The target is a TetR family transcriptional regulator from Celeribacter.

Target sequence, possibly one domain of the protein: MTKAKSRRVGRPEGQRNLADLILDRAEILFAEQGYSGTTLRQVADAADVTSAMTAYYFRNKENLFREVFLRRGLDVAQQRMDRLADLGETGGVSIEALVRAFLEPSSKLRKSAQGRAFLRLHARLHMEPEPLSYALRREVYDLSTRAYVEAISALLPDQPERRIYQKMSLMVGAYLYAFSDTNRLKELAMAEDATDDLLETTVAFGVGGFLA

Starting nanobody, numbered sequentially rather than by an antibody scheme: QVQLQESGGGLVQAGGSLRLSCTTSGFFFSIYRMSWFRQAPGEEREFVGEIRPRGGHTRYADSVKGRFTISRDNAKNTFYLQMNSLKTEDTAVYYCARGFIFGGGSYSAGDYDPWGQGTQVTVSS

Computed backbone of the complex, before any changes:
Amino acid sequence: MTKAKSRRVGRPEGQRNLADLILDRAEILFAEQGYSGTTLRQVADAADVTSAMTAYYFRNKENLFREVFLRRGLDVAQQRMDRLADLGETGGVSIEALVRAFLEPSSKLRKSAQGRAFLRLHARLHMEPEPLSYALRREVYDLSTRAYVEAISALLPDQPERRIYQKMSLMVGAYLYAFSDTNRLKELAMAEDATDDLLETTVAFGVGGFLA
Amino acid sequence: QVQLQESGGGLVQAGGSLRLSCTTSGFFFSIYRMSWFRQAPGEEREFVGEIRPRGGHTRYADSVKGRFTISRDNAKNTFYLQMNSLKTEDTAVYYCARGFIFGGGSYSAGDYDPWGQGTQVTVSS
């Protein structure tokens, strides 16, 4: 039922191009090893192609990393913008509706191994104090983040916009940690069902944060 | 930095048609309700119509209902007012305006910010 738009196993339908396979493998490696810990040769080996072929499609590691991140990150940002437009079209908007619309696209990525790899990649990006990481976060998320801050601020006129940005930053940190599939919550709670309803808990946490 | 710019105004004979455009920049056009207002000399700005973010819901003042149609092209950050069967009482400066993301409910001038500079429409008999 919940298949990703592209399959993880290479060449399942004959029309899947080699660039997508390279991106899939790079996404896994960057998520596990980080930008600095990953080489083009490792990606080529994982995709069962030559290093020359990887360079043909992506030129260098920086561009490959950028394309890996943009592919899924821009999709998440677009879903957030679409959901915000839907809320404006139908009306009846609450802080909870806004928080849910913001979080659900990322929470859906938890359903597949490839999506979970992207969530880990995104979480790792926060810990990388490099201009590439800053540029990618700006390119992908600034548009949707500013839109959601503006919408939330409109519902909370007694709070300065600066405060809403701070609370949004806290919520982003919280969901990246929670959704990145580190197994830590299951270890702490000593329960296999510790991540059940994690989206709902994260929504409630974010709502509480904005209303505090 | 937020900008709204009307175009397409001019002189037209009664019974004619005219299409106004409002091109926008500096904000996330696709999530906002957008409205047209008009102002005849010596009068307050009058609501003409509104379109919601997806274009699936529109609302019009009774005086223009059936004659005017609002549409939007979110890819171009632009929305339009198609005016048909124009009457001399339609003569006014027409303004586009950005509504609150979720609507203000009263359709008064105070529910909108920012506004365009306006374009003159003159309907001759």

All structures and binding outcomes here are computed by a model, not measured.

Q: The starting nanobody is the template until a variant outranks it. Its CDR2 residue Arg52 lies against target Glu89 and hydrogen-bonds to that residue's backbone. What does p.Arg52Gln do in round 1?

A: Predicted binding is greatly reduced, and the model cannot place the variant with confidence. Glutamine is shorter and uncharged, so it may lack both the reach and the attraction that arginine offers the glutamate.

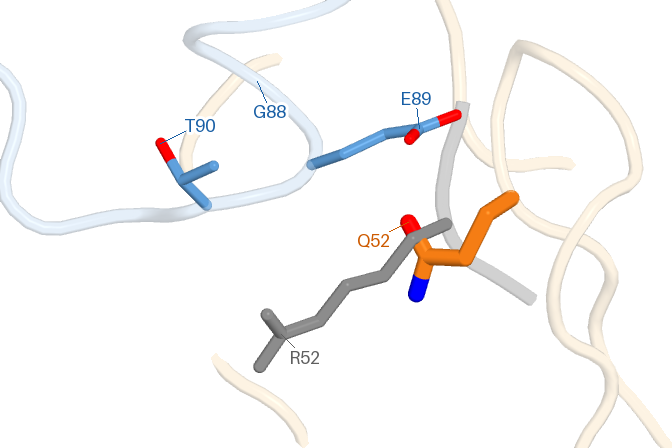
The p.Arg52Gln site with target Gly88, Glu89 and Thr90, showing the old side chain in gray, the new one in orange and target residues in blue. Here and below, any dashes link polar atoms that lie close in one sampled model; the text goes by what most predictions agree on, which may be fewer bonds.

Q: Binder Arg54 forms a salt bridge with target Asp86, touches Ala85 and Glu89, and hydrogen-bonds to the Asp82 backbone. Its own backbone bonds to Glu89. How does p.Arg54Tyr fare in round 2?

A: This is a far poorer predicted binder, with no reliable binding geometry. Tyrosine cannot form the salt bridge, and its rigid ring probably suits this acidic patch badly.

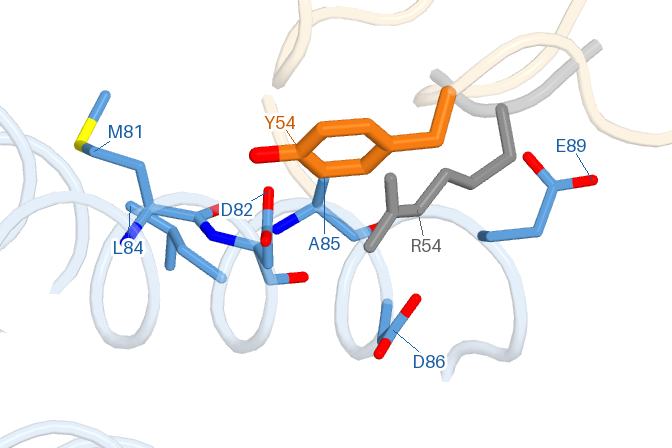
The p.Arg54Tyr variant laid onto the template's pose, near target Asp82, Ala85, Asp86 and Glu89.

Q: In CDR1, Phe28 rests on target Met81 and Leu143. What follows from p.Phe28Ile in round 3?

A: Predicted binding is essentially unchanged, and the template keeps Phe28. Isoleucine retains target Leu143 and trades Met81 for Ala147, which suggests that this nonpolar patch accepts more than one hydrophobic shape.

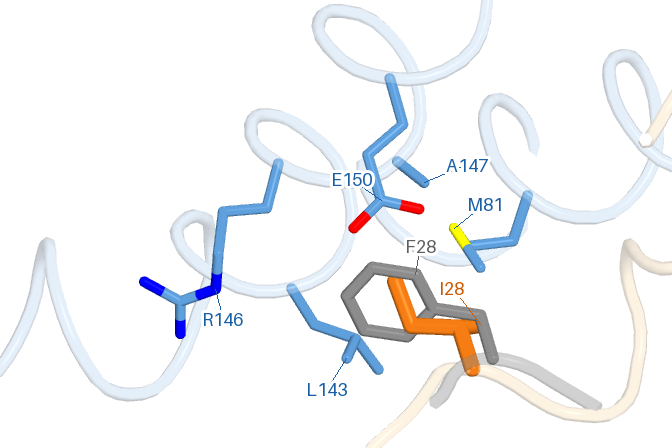
The p.Phe28Ile site with target Met81, Leu143 and Ala147.

Q: Binder Pro53 sits against Ala85 and Gly88 on a target helix. What happens with p.Pro53Asp in round 4?

A: By the model, the variant is much less likely to bind, and its placement is uncertain. Aspartate would bring a negative charge close to target Glu89, and the loop may also miss the rigidity of proline.

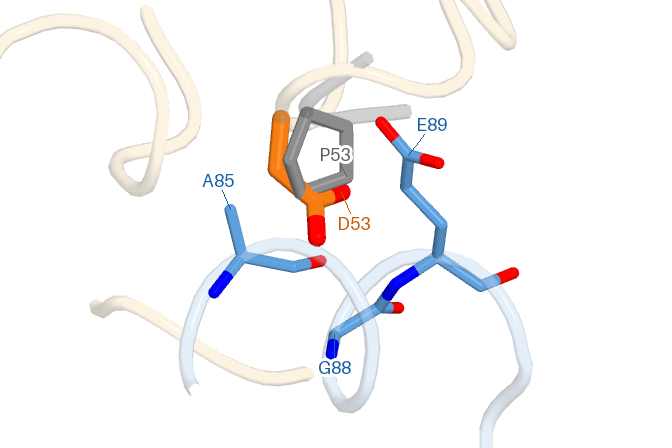
The p.Pro53Asp site with target Ala85, Gly88 and Glu89.

Q: Round 5 brings p.Gly55Leu, at a CDR2 glycine that only grazes target Glu89. What is the effect?

A: The variant is far inferior by the score and yields no trustworthy complex. So slight a contact does not explain the result. Glycine may permit a backbone turn that leucine cannot easily adopt.

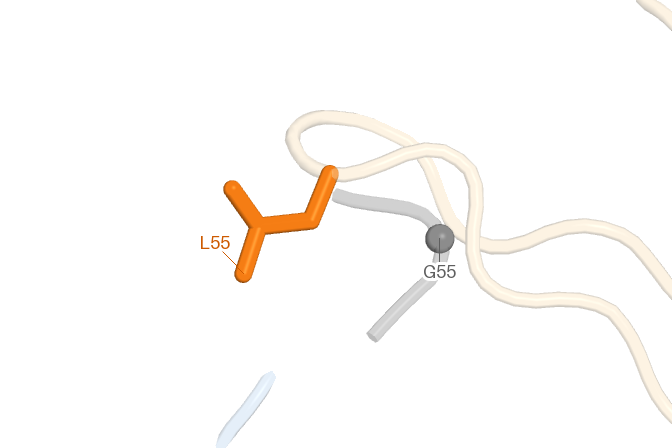
The p.Gly55Leu site, with no target residue near enough to draw.

Q: Round 6 returns to the binder proline that covers target Ala85 and Gly88. How does p.Pro53Arg compare with the template?

A: Predicted binding is sharply reduced, and the model finds no convincing arrangement. Since both charges fare badly here, the likelier problem is the loss of a compact ring that fits the helix and shapes the loop.

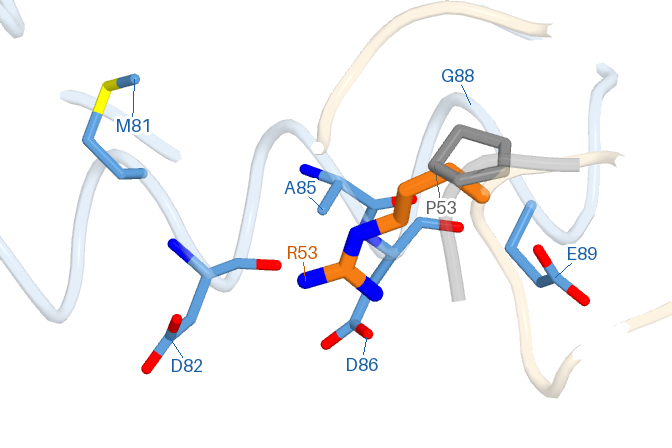
The p.Pro53Arg variant laid onto the template's pose, near target Ala85, Asp86, Gly88 and Glu89.

Q: Binder His57 leans on target Glu89 and hydrogen-bonds to it through both backbone and side chain. What does p.His57Lys do in round 7?

A: It gives a much poorer predicted binder that cannot be docked with confidence. A positive charge seems a natural partner for glutamate, but flexible lysine may not reproduce the hydrogen bond and packing of the histidine ring.

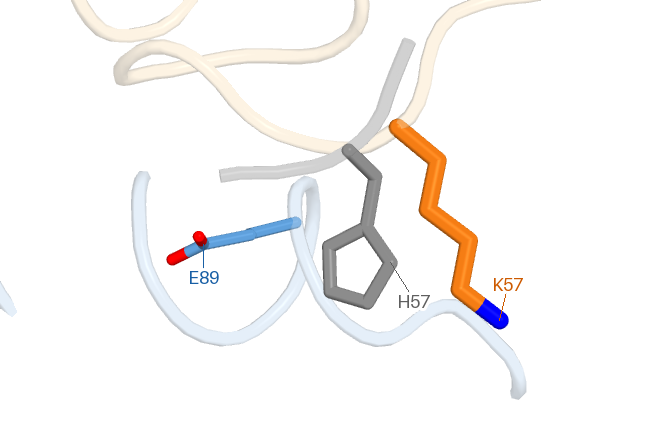
The p.His57Lys site with target Glu89.

Q: In round 8, p.His57Arg replaces the same partner of target Glu89. How does arginine fare?

A: It too is far inferior by the score, with no dependable pose. The two results suggest that the shape and hydrogen-bond geometry of histidine matter more here than positive charge.

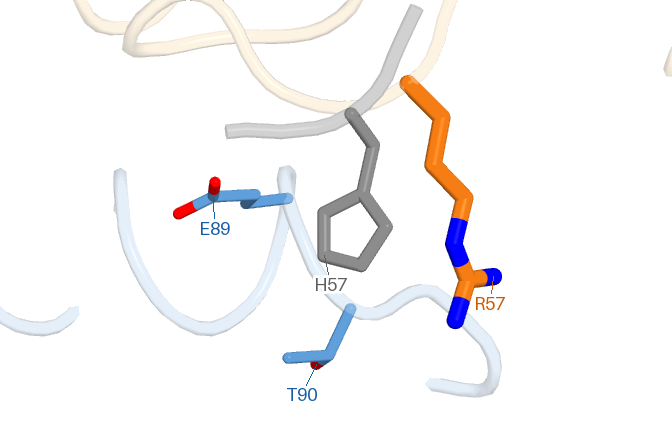
The p.His57Arg site with target Glu89 and Thr90.

Q: Binder Gly56 makes a backbone hydrogen bond to target Glu89. What comes of p.Gly56Lys in round 9?

A: Predicted binding is improved, and this variant becomes the template. Lys56 keeps the backbone bond and lays its side chain against Glu89, probably adding useful surface with a complementary charge. In CDR3, Phe102 gains contact with target Leu84, while Ile101 loses target Glu150.

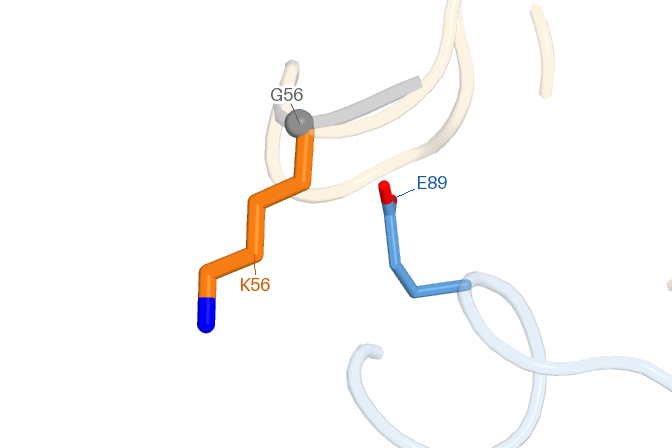
The p.Gly56Lys site with target Glu89.

Q: In the Lys56 template, Arg52 still touches target Glu89 and bonds to its backbone. What is the effect of p.Arg52His in round 10?

A: The model rates the variant less likely to bind. His52 preserves both interactions, and binder Pro53 gains contact with Glu89, so the contacts do not account for the decline. Histidine is mostly neutral, and, as with glutamine, the missing charge may be the cost.

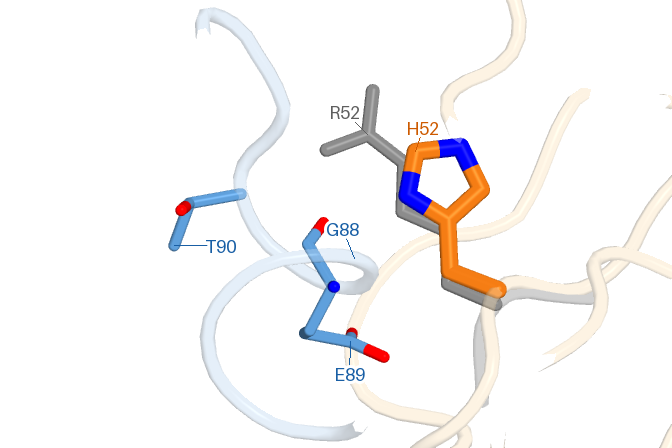
The p.Arg52His site with target Gly88, Glu89 and Thr90.

Q: The template's Ile101, in CDR3, contacts target Ala151. How does p.Ile101Trp do in round 11?

A: It is a poorer predicted binder, although tryptophan keeps Ala151 and also reaches target Leu84. The bulky ring may fit awkwardly between the target helices, but the contacts alone do not show why it loses.

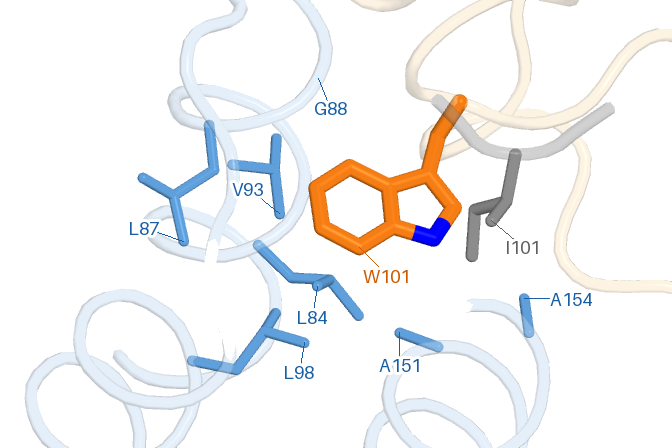
The p.Ile101Trp site with target Leu84, Val93, Ala151 and Ala154.

Q: Round 12 applies p.Arg54Tyr to the Lys56 template. Here Arg54 keeps its earlier contacts and also packs against target Asp82, forming salt bridges with both Asp82 and Asp86. What results?

A: Predicted binding is again greatly reduced, and no credible complex emerges. The charge on binder Lys56 apparently cannot stand in for an arginine placed at the target aspartates.

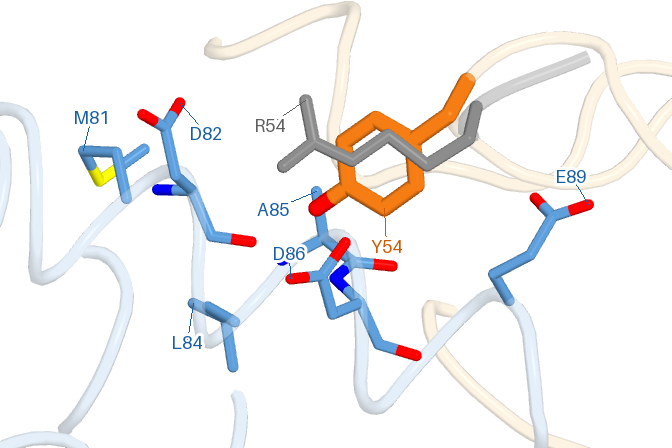
The p.Arg54Tyr variant laid onto the Lys56 template's pose, near target Asp82, Ala85, Asp86 and Glu89.

Q: Binder Phe102 nestles among target Leu84, Leu87, Gly88, Val93, Leu98 and Ala151. What does p.Phe102Gly do in round 13?

A: The variant is a better predicted binder and becomes the template, carrying Lys56 and Gly102. Glycine only skims target Val93 and Leu155, but binder Ile101 now reaches Leu84 and Ala147, and binder His57 adds a hydrogen bond to the Glu89 backbone. In CDR1, Phe28 loses target Arg146 and Ala147, and Ile31 loses target Leu84. Removing the ring may let the loops settle more comfortably, outweighing the lost packing.

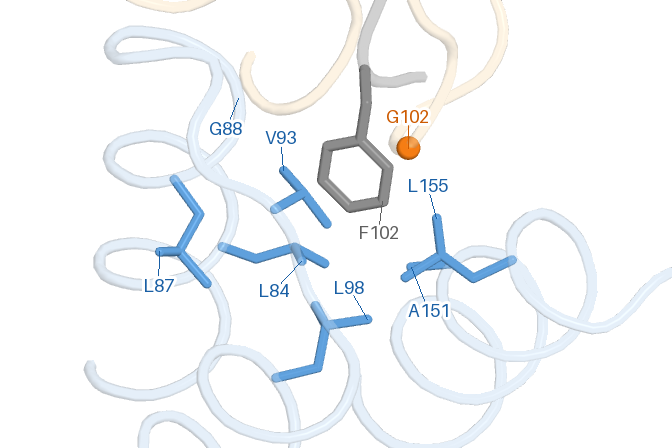
The p.Phe102Gly site with target Leu84, Leu87, Val93, Leu98, Ala151 and Leu155.

Q: In this template, Arg54 pairs with target Asp86 and still engages Asp82, Ala85 and Glu89. How does p.Arg54Ala fare in round 14?

A: By the score it is far inferior, and the model cannot settle on a placement. Alanine adds no bulk, so the loss of arginine's charge and reach is a likelier common explanation than crowding by tyrosine alone.

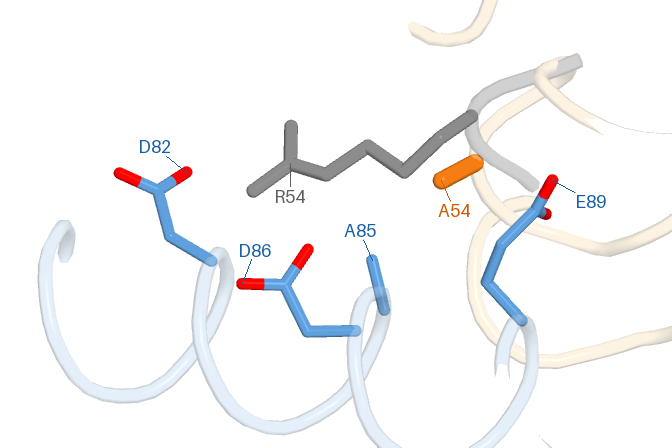
The p.Arg54Ala site with target Asp82, Ala85, Asp86 and Glu89.

Q: Round 15 introduces p.Pro53Gly, where the binder's proline meets target Ala85 and Gly88. What happens?

A: Predicted binding is strongly reduced. Gly53 makes a backbone hydrogen bond to target Glu89 but gives up the proline's packing, and binder His57 loses its bond to the Glu89 backbone. In CDR1, Ile31 moves from target Met81 and Ala85 to Leu84, while Phe28 gains target Ala147 and a backbone bond to Glu150. As with aspartate and arginine, the loop seems to miss the fit and stiffness of proline.

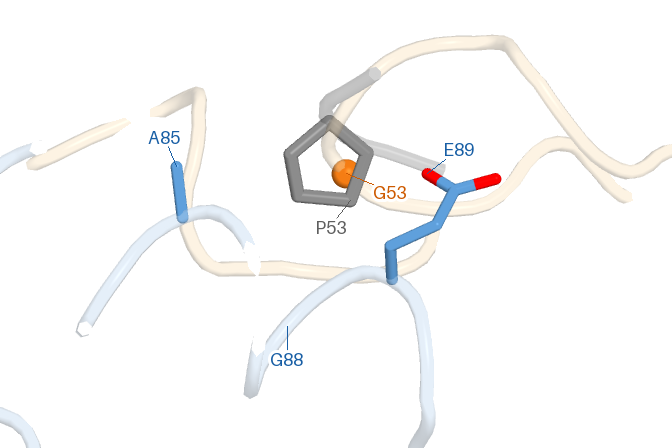
The p.Pro53Gly site with target Ala85, Gly88 and Glu89.

Q: What does p.Arg54Ser do in round 16, replacing the binder arginine that spans target Asp82, Ala85, Asp86 and Glu89?

A: The variant is far less likely to bind, by the model. Ser54 hydrogen-bonds to Glu89 through backbone and side chain, but the links to both aspartates vanish and the nanobody shifts. Binder Phe28 and Ile31 leave target Met81, the former gaining Arg146 and Ala147 and the latter Leu84, and binder Pro53 loses Ala85. Arginine therefore appears to anchor the binder along this helix.

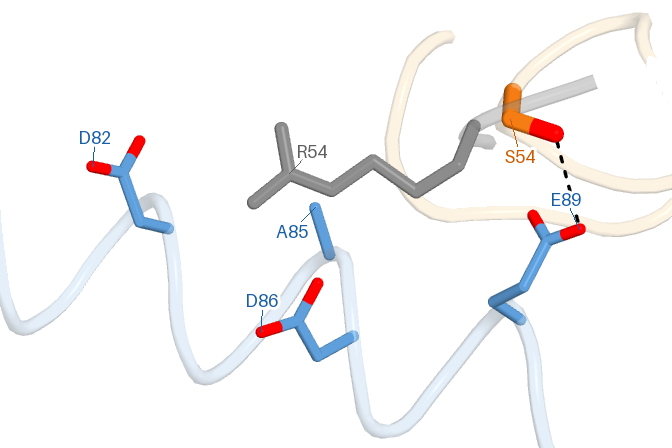
The p.Arg54Ser site with target Asp82, Ala85, Asp86 and Glu89.

Q: Ser30, in CDR1, has only a glancing contact with target Ala85. What follows from p.Ser30Gly in round 17?

A: The variant is about level by the score, so Ser30 stays. Glycine is just as marginal a partner for Ala85, suggesting that the serine side chain contributes little.

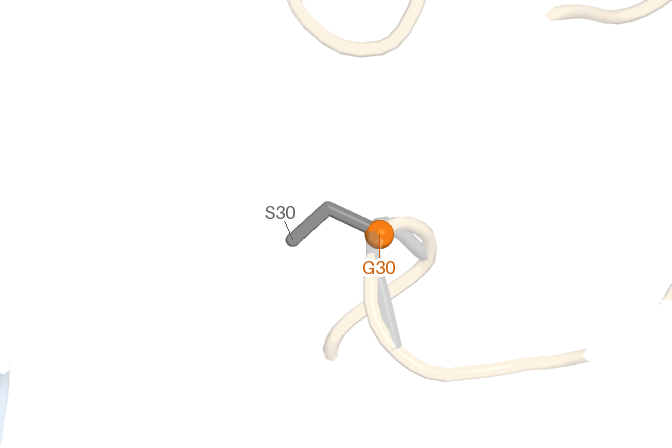
The p.Ser30Gly site, with no target residue close enough to show.

Q: The template's Phe28 lies on target Met81 and Leu143. How does p.Phe28Tyr fare in round 18?

A: It is superior by the score and becomes the template. Tyrosine keeps both contacts and adds a hydrogen bond to target Gln78. Neither phenylalanine nor isoleucine can make that bond with its side chain, so the hydroxyl is the likely source of the gain.

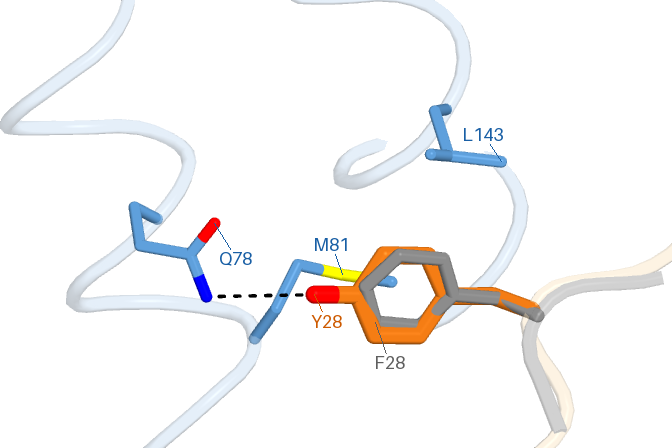
The p.Phe28Tyr site with target Gln78, Met81 and Leu143.

The best design of the series carries p.Phe28Tyr, p.Gly56Lys and p.Phe102Gly. It is a far better predicted binder than the starting nanobody, and its interface is modelled with confidence.

Final sequence: QVQLQESGGGLVQAGGSLRLSCTTSGFYFSIYRMSWFRQAPGEEREFVGEIRPRGKHTRYADSVKGRFTISRDNAKNTFYLQMNSLKTEDTAVYYCARGFIGGGGSYSAGDYDPWGQGTQVTVSS

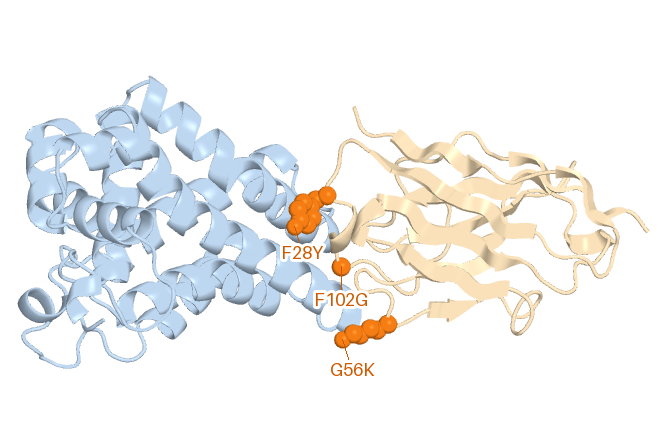
The whole final complex, with the target in pale blue, the binder in pale orange and side chains that differ from the start as orange spheres.

For this target, the predictions favor a CDR2 that fits the acidic stretch from Asp82 to Glu89. Target Glu89 is the hub, hydrogen-bonded by the backbone of binder residues 54 to 57. The preferred side chains are arginine at 52 beside that glutamate, proline at 53 against the helix, arginine at 54 reaching the aspartates, lysine at 56 and histidine at 57, with glycine kept at 55.

On the neighboring nonpolar surface, the model favors binder Tyr28, whose ring covers target Met81 and Leu143 while its hydroxyl reaches Gln78. In CDR3 it prefers the medium-sized Ile101, against target Leu84, Ala147, Glu150 and Ala151, followed by glycine at 102. Binder Ile31 touches target Met81 and Ala85, and binder Tyr32 hydrogen-bonds to Glu150, though neither position is varied here.

The predictions argue against replacing binder Arg52, Pro53, Arg54, Gly55 or His57, and against large aromatic side chains at 101 and 102. Neither extra positive charge near the acidic patch nor extra contacts reliably improve predicted binding, which seems to depend on whether the new side chain also suits the shape of its loop.